The target was UPF0102 protein Q8A57_03615, from Gammaproteobacteria.

Target sequence: MIFSIKPKHRKLQNPSAGAMAENRARSWLEKQGLQLLEKNYRTTRGEIDLIMQDGDTLVFVEVRMRQNERFATAAQSIDHRKQQRIISTAQHYLQAQGLWEKIPCRFDAICLQRDTDNGNGYRVEWLQNAFS

Starting nanobody (VHH) binder, numbered sequentially along its chain: DVQLVESGGGLVQPGGSLRLSCAASGDDFNILLMGWYRQAPGKQRELVATITLLGSTDYADSVKGRFTISRDNAKNTVYLQMNSLRPEDTAVYYCNAFIYTASRGLGNYWGQGTLVTVSS

Structure prediction before any mutation:
């Protein structure tokens, strides 16, 4: 008797859950009119998931995927230590590009949350200026 | 100001190769993103490929595995290596870049276009 092969869940695909969330957030933000400039920018101090252009402003984006969201907003899920690492990494990017103190910037958060009520598979929470 | 100048277009047989180049020149600018778009007659301009400053690339599905984008940051130049060319690749190819200048801030710049014809 041959057992049927169980279909893989989305979480078992080759891209990591983090990479999938980042790609979804990028595409969603592009539909909002933002332009990707860099992704997964890393230093010894930290990493920034997405760097986007929104008009005249550079936007440093932290992407979160929530599986079981009982209590926290996207902003509450980014602890103070992580915020400081993101800020330090953004400063490094600005200095490396010669943009330090030349261009307005902000830090946003995108939270992706499964949304079984709408049938599209997830809901996007976009928090502009989520921390500073 | 900043100008983008493309080169390398031409006529090629199906299965052939071409290499496009696009150089940015001007006073005091920083390039954040470079890429290639194309527009076939009667169609909308479509993304072909982009490359970030750190070398992360994205490609349209129709060109993956055949086209390779690269950049030379010292020369402010982006390249598109086009292999295994097909008649449906016939289009005007445009260089695109997102550039910071002190006078304009962030801006979106386009080259004049270079024609690629793949004759069957």
């Amino acid at each position: 008797m041959i057992f049927s092969i169980k279909p893989k869940h989305r979480k078992l695909q080759n891209p990591s859950a983090g990479a999938m969330a980042e790609n979804r957030a990028r595409s969603w933000l592009e539909k909002q009119g933002l332009q990707l400039l860099e992704k997964n920018y890393r230093t010894t101090r930290g990493e920034i998931d997405l760097i986007m252009q929104d008009g005249d402003t550079l936007v440093f984006v932290e992407v979160r995927m929530r599986q079981n969201e009982r209590f926290a907003t996207a902003a509450q899920s980014i602890d103070h230590r992580k915020q400081q690492r993101i800020i330090s990494t953004a400063q490094h990017y600005l200095q490396a590009q010669g943009l330090w103190e030349k261009i307005p910037c902000r830090f946003d958060a995108i939270c992706l949350q499964r949304d079984t009520d709408n049938g599209n598979g997830y809901r996007v929470e976009w928090l502009q200026n989520a921390f500073s | 100001d900043v100008q983008l100048v493309e080169s390398g277009g031409g006529l090629v047989q199906p299965g052939g190769s071409l290499r496009l180049s696009c150089a940015a020149s001007g006073d005091d600018f920083n390039i954040l993103l470079m890429g290639w778009y194309r527009q076939a007659p009667g169609k909308q301009r479509e993304l072909v490929a982009t490359i970030t400053l750190l070398g992360s690339t994205d490609y349209a599905d129709s060109v993956k595995g055949r086209f390779t984008i690269s950049r030379d940051n010292a020369k402010n130049t982006v390249y598109l290596q086009m292999n295994s060319l097909r008649p449906e690749d016939t289009a005007v190819y445009y260089c695109n870049a997102f550039i910071y200048t002190a006078s304009r801030g962030l801006g979106n710049y386009w080259g004049q276009g270079t024609l690629v014809t793949v004759s069957s």

All structures and binding effects were computed, not measured.

The first mutant was L33Q/S56G. The binder's L33, in CDR1, lay against target Q35 and L37, and its S56, in CDR2, against target K39. Here the pair lowered predicted binding relative to the start, which remained the running best. The mutant could not be placed reliably on the target. A polar glutamine may have suited the nonpolar L37 poorly, or glycine may have loosened CDR2.

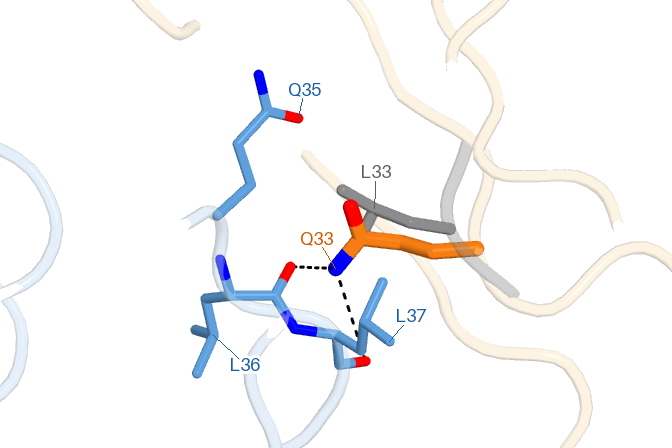
L33Q near target Q35, L36 and L37, with the old side chain in gray, the new one in orange and target residues in blue. These views use one predicted model apiece and draw its polar contacts as dashes; the text counts only contacts that most of the models share.

D58I replaced a CDR2 aspartate that formed salt bridges with target R26 and K39. The D58I variant's predicted affinity for the target decreased, and the edit was dropped. No dependable model of the complex emerged, but an uncharged isoleucine cannot pair with arginine or lysine, so the lost salt bridges were the likely cost.

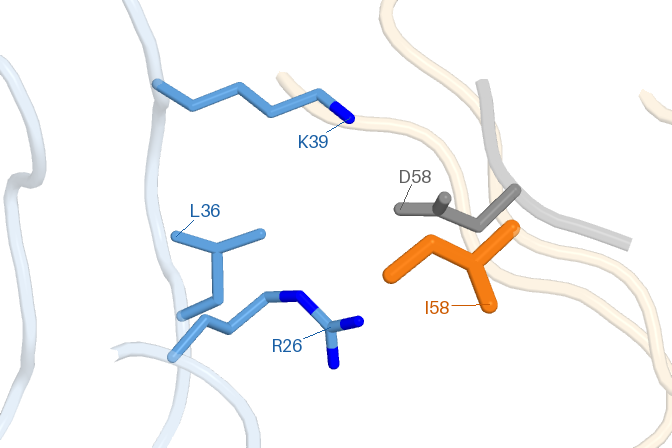
D58I beside target R26, L36 and K39.

D58I/Y100I combined that edit with one in CDR3, where Y100 rested on target L99 and K102 and hydrogen-bonded to the K102 backbone. The affinity prediction was a large decline from the running best, with the binding geometry uncertain. Since the pair fared worse than D58I alone, Y100I probably added harm: isoleucine has neither tyrosine's broad ring nor its hydroxyl.

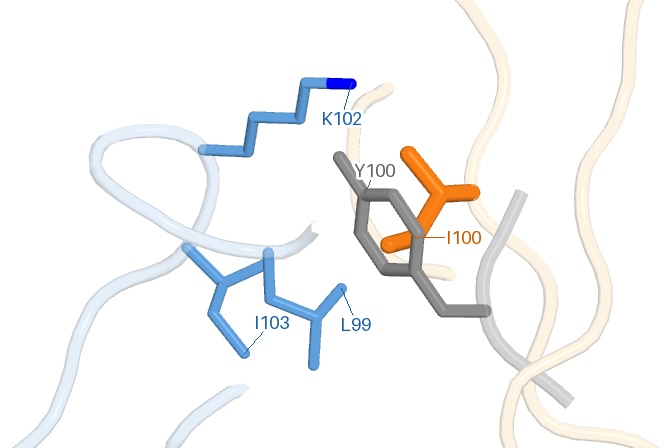
Y100I beside target L99, K102 and I103.

T52W changed a CDR2 threonine that sat against target E38 and hydrogen-bonded to it. Here T52W sharply lowered predicted binding and was set aside. The new contacts could not be established. Tryptophan presumably brought too much bulk to a close approach, while removing a hydroxyl suited to the glutamate's carboxylate.

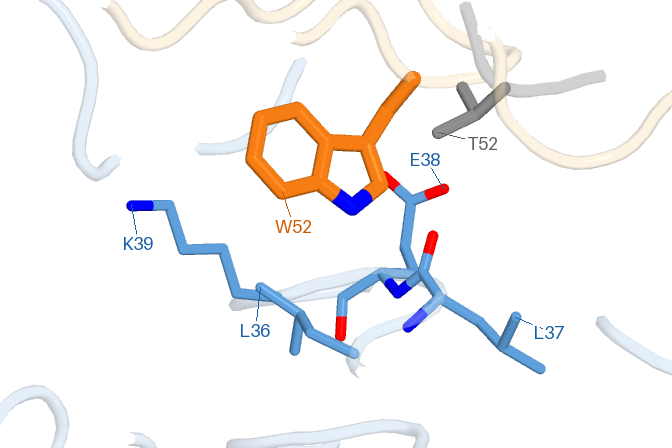
T52W next to target L36, L37, E38 and K39.

L53F altered the neighbouring CDR2 leucine, which leaned on Q97 in a target helix. The L53F variant's predicted affinity increased, and it became the running best, so later mutants were built on it. F53 kept Q97 as its partner. A flat ring may have covered the glutamine better than a branched chain did, although the contacts alone did not explain the gain.

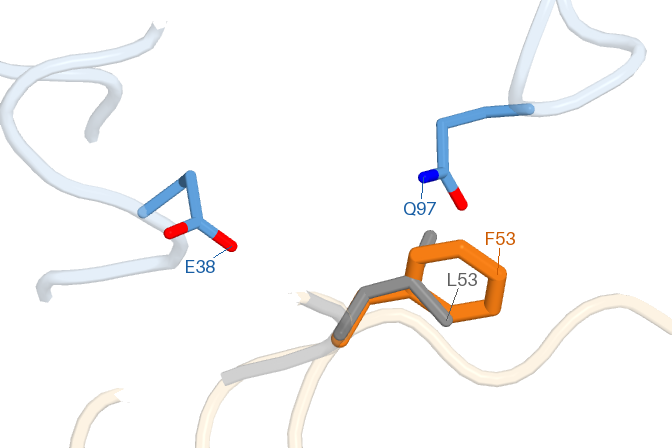
L53F with target E38 and Q97.

T52K/D58F edited two CDR2 residues. In the running best, T52 touched target L37 and E38 and hydrogen-bonded to the latter, while D58 made a salt bridge with target R26. The predicted affinity marked a steep decline from the running best, and no trustworthy arrangement was found. Although lysine complements E38 in charge, it may have been too long for this spot, and phenylalanine could not replace the salt bridge.

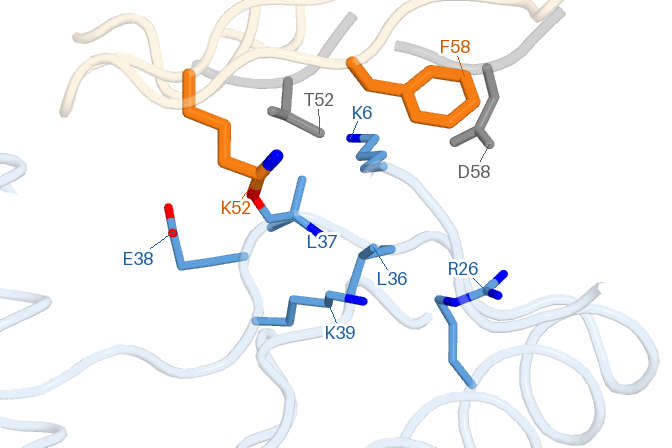
T52K/D58F amid target residues including R26, L37, E38 and K39.

Y100K replaced the CDR3 tyrosine lying on target L99 and K102. Here Y100K greatly lowered predicted binding and was discarded. The mutant had no well-defined position on the target. Losing the ring probably removed useful packing, as suspected for isoleucine, and a positive charge near K102 may have added repulsion.

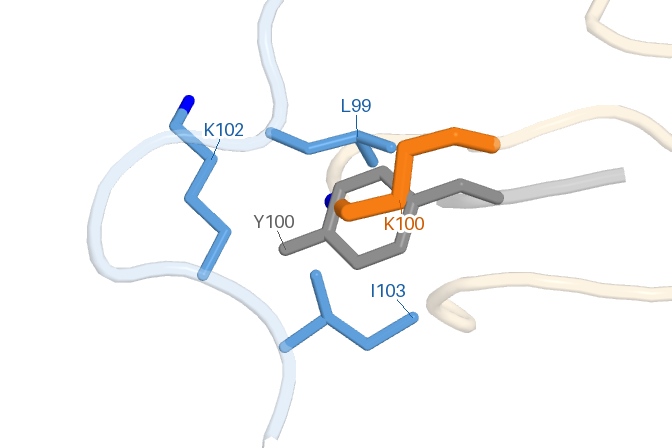
Y100K beside target L99, K102 and I103.

F53T exchanged the CDR2 ring resting on target Q97 for threonine. The F53T variant's computed affinity decreased, so phenylalanine stayed. T53 only grazed Q97, suggesting that this position needed a side chain large enough to reach the helix and cover part of it.

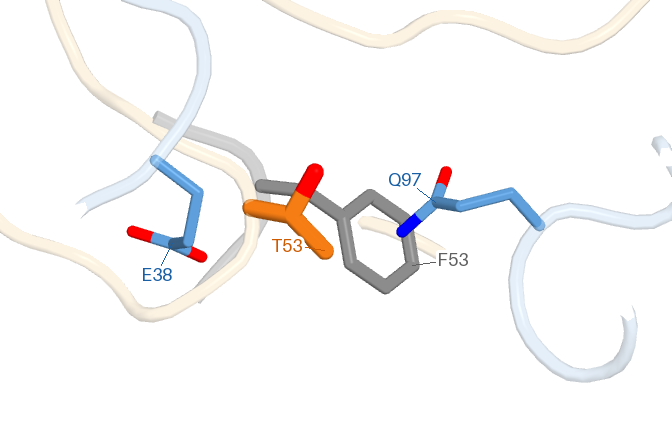
F53T with target E38 and Q97.

L33I/L106T changed two binder leucines: L33 in CDR1, which touched target Q35 and L37, and L106 in CDR3, which touched target Q53 and I103. The prediction for this pair was a large drop in affinity from the running best. Its contacts remained unresolved. Both new residues branch close to the backbone, which may have disturbed the fit, and threonine is also shorter and more polar than leucine. Either edit could have been responsible.

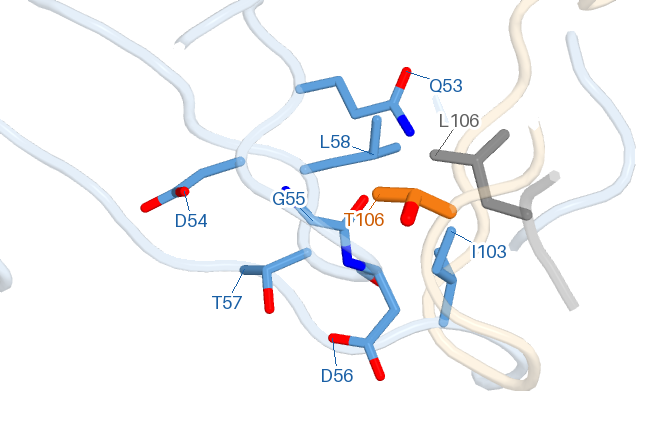
L106T, with the mutant laid onto the earlier design's pose, near target Q53, L58 and I103.

Y100K/L106F lay wholly in CDR3, where Y100 met target L99 and K102, and L106 met target Q53 and I103. Here the edits strongly lowered predicted binding and left no credible docked structure. Y100K had caused a large fall by itself, so this result said little about L106F.

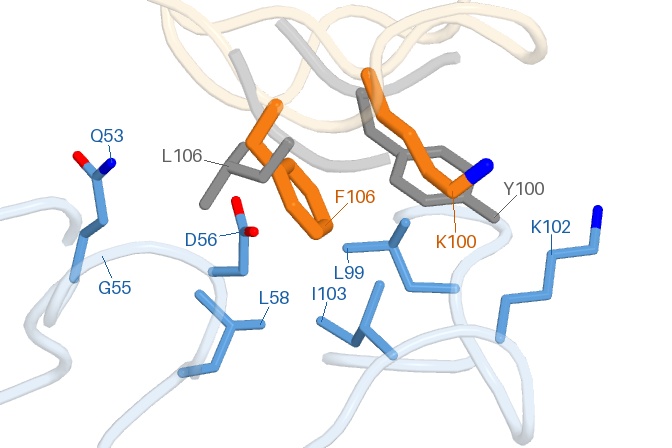
Y100K/L106F among target Q53, L58, L99, K102 and I103.

N30R replaced a CDR1 asparagine that hydrogen-bonded to the backbone of target Q97. The N30R variant's predicted affinity was roughly maintained, and the running best did not change. R30 bonded instead to the backbone of target G98 and lay along G98 and L99, but it also approached the positive K102. Added packing and charge repulsion may have cancelled out.

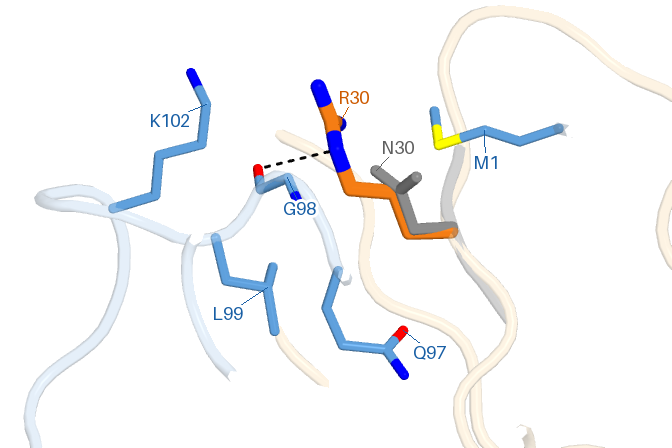
N30R near target Q97, G98, L99 and K102.

N30M/D58Q changed the same asparagine, bonded to the target's Q97 backbone, together with the CDR2 aspartate paired with target R26. Computed affinity showed a severe decline from the running best, and the complex could not be modelled with confidence. Methionine cannot donate asparagine's hydrogen bond, and glutamine lacks aspartate's charge. The result fitted the earlier loss with D58I, though it did not separate the two edits.

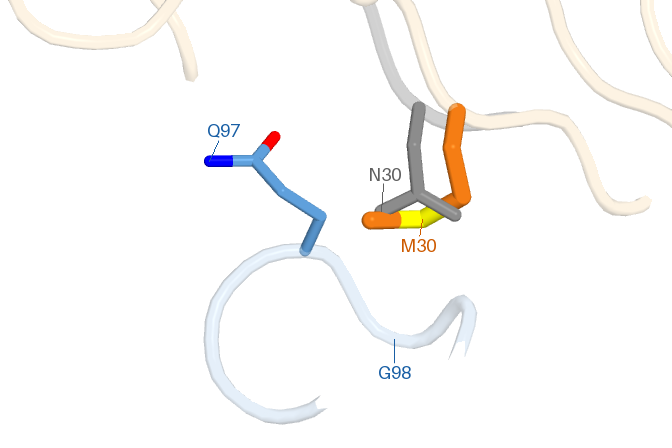
N30M beside target Q97 and G98.

F53A/L106E edited the CDR2 ring on target Q97 and the CDR3 leucine on target Q53 and I103. Here the pair cut predicted binding heavily and was rejected. With no reliable structure, the explanation rested on chemistry: alanine was probably too short to reach Q97, and glutamate would have put a charge against the nonpolar I103.

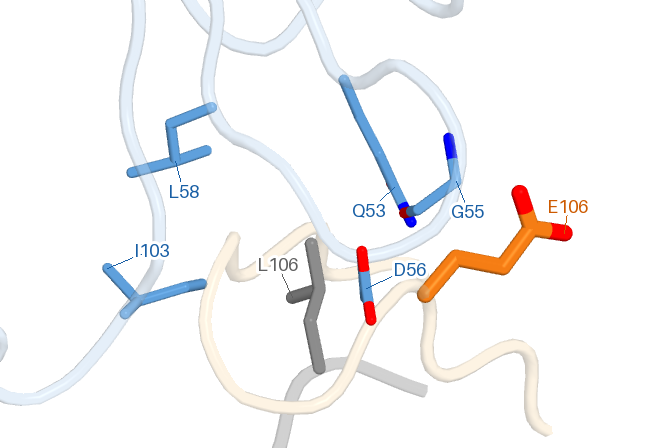
L106E, with the mutant superimposed on the earlier design's pose, near target Q53, D56, L58 and I103.

F53Y/L106F returned to those two positions, where F53 touched target Q97 and L106 touched target Q53 and I103. This variant's expected affinity was about the same, and neither edit was carried forward. Y53 merely brushed target L37, E38 and Q97, while F106 kept I103 but lost Q53. Elsewhere, binder F98 traded target Q35 for L37, binder Y100 gained target I103, and binder L32 lost target L99. The packing appeared to have been redistributed without net benefit.

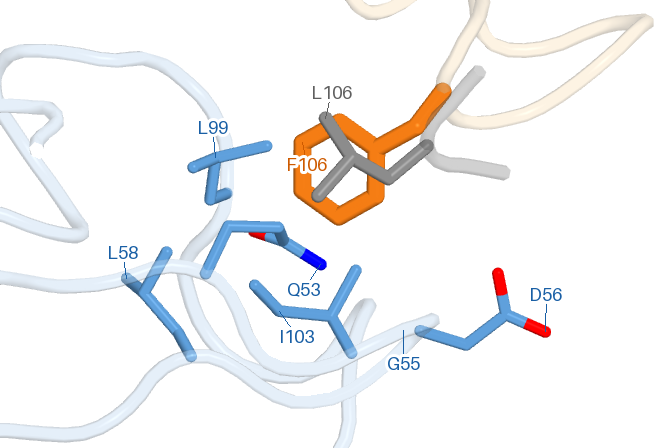
L106F among target Q53, L58, L99 and I103.

N30Q/N108Q lengthened two binder asparagines. N30 in CDR1 hydrogen-bonded to the target's Q97 backbone, whereas N108 in CDR3 had no lasting contact with the target. The affinity prediction was an improvement over the running best, and both edits were kept alongside L53F. Yet Q30 only skimmed Q97, and Q108 still had no steady partner. In CDR3, F98 gained target L37 and lost target Q53, while L106 gained target L58. A subtle shift of the loops was possible, but the contacts did not clearly explain the gain or assign it to either edit.

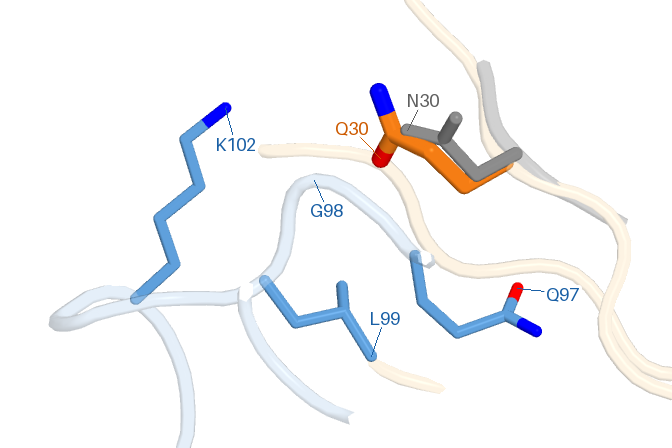
N30Q near target Q97, G98, L99 and K102.

T52S/L54F changed the CDR2 residues on either side of F53. T52 touched target L37 and E38 and hydrogen-bonded to E38, while L54 lay on target E38 and Y41. Here T52S/L54F raised predicted binding and became the running best. S52 kept the hydrogen bond while giving up threonine's packing. F54 retained E38 and Y41 and also reached Y93, A96 and Q97 in the target helix. In addition, binder Q30 settled on target L99, binder S56 hydrogen-bonded to target E38, and binder T57 made a backbone hydrogen bond to target K39, although binder L106 lost target L58. The larger ring plausibly bridged strand and helix while the smaller serine let the loop sit closer, but neither edit was tested alone.

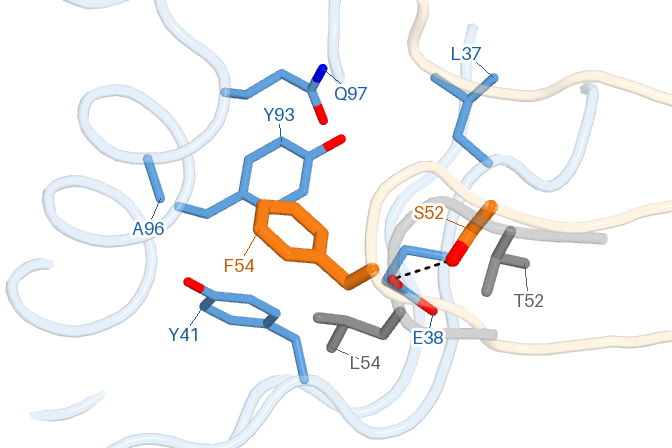
T52S/L54F with target L37, E38, Y41, Y93, A96 and Q97.

The best design overall was therefore N30Q/T52S/L53F/L54F/N108Q. It was predicted to bind far better than the start, and its interface was modelled with confidence.

Final sequence: DVQLVESGGGLVQPGGSLRLSCAASGDDFQILLMGWYRQAPGKQRELVATISFFGSTDYADSVKGRFTISRDNAKNTVYLQMNSLRPEDTAVYYCNAFIYTASRGLGQYWGQGTLVTVSS

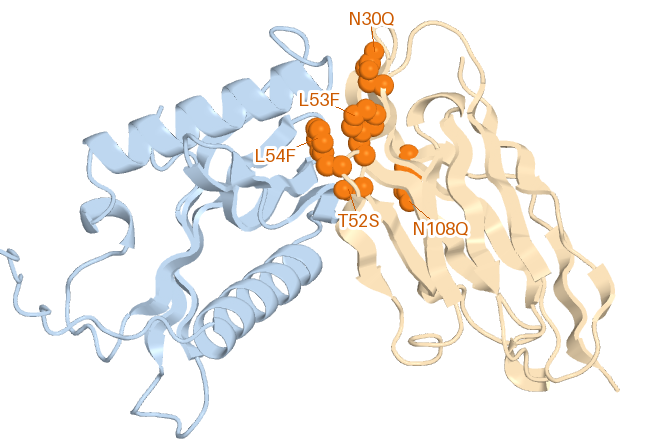
The whole final complex, with the target in pale blue, the binder in pale orange and the side chains that differ from the start as orange spheres.

Against this target, the predictions favored a CDR2 that combined aromatic packing with compact polar residues. Phenylalanine at binder position 53 covered target Q97, and another at 54 spanned from target E38 and Y41 to the helix. Small hydroxyl-bearing side chains at binder positions 52 and 56 bonded to target E38, and aspartate at 58 paired with target R26 and K39. In the other loops, the preferred contacts were largely nonpolar: binder L32, L33 and F98 gathered around target L37, binder Y100 lay over target L99, K102 and I103, and binder L106 met target Q53 and I103. Glutamines at binder positions 30 and 108 were favored as a pair, and position 30 also tolerated arginine.

The predictions disfavored a bulky residue at binder position 52, a small one at 53, loss of the negative charge at 58, and loss of the ring at 100. Replacing binder L33, or making position 106 polar or charged, also looked risky, though those edits were seen only in combination with others.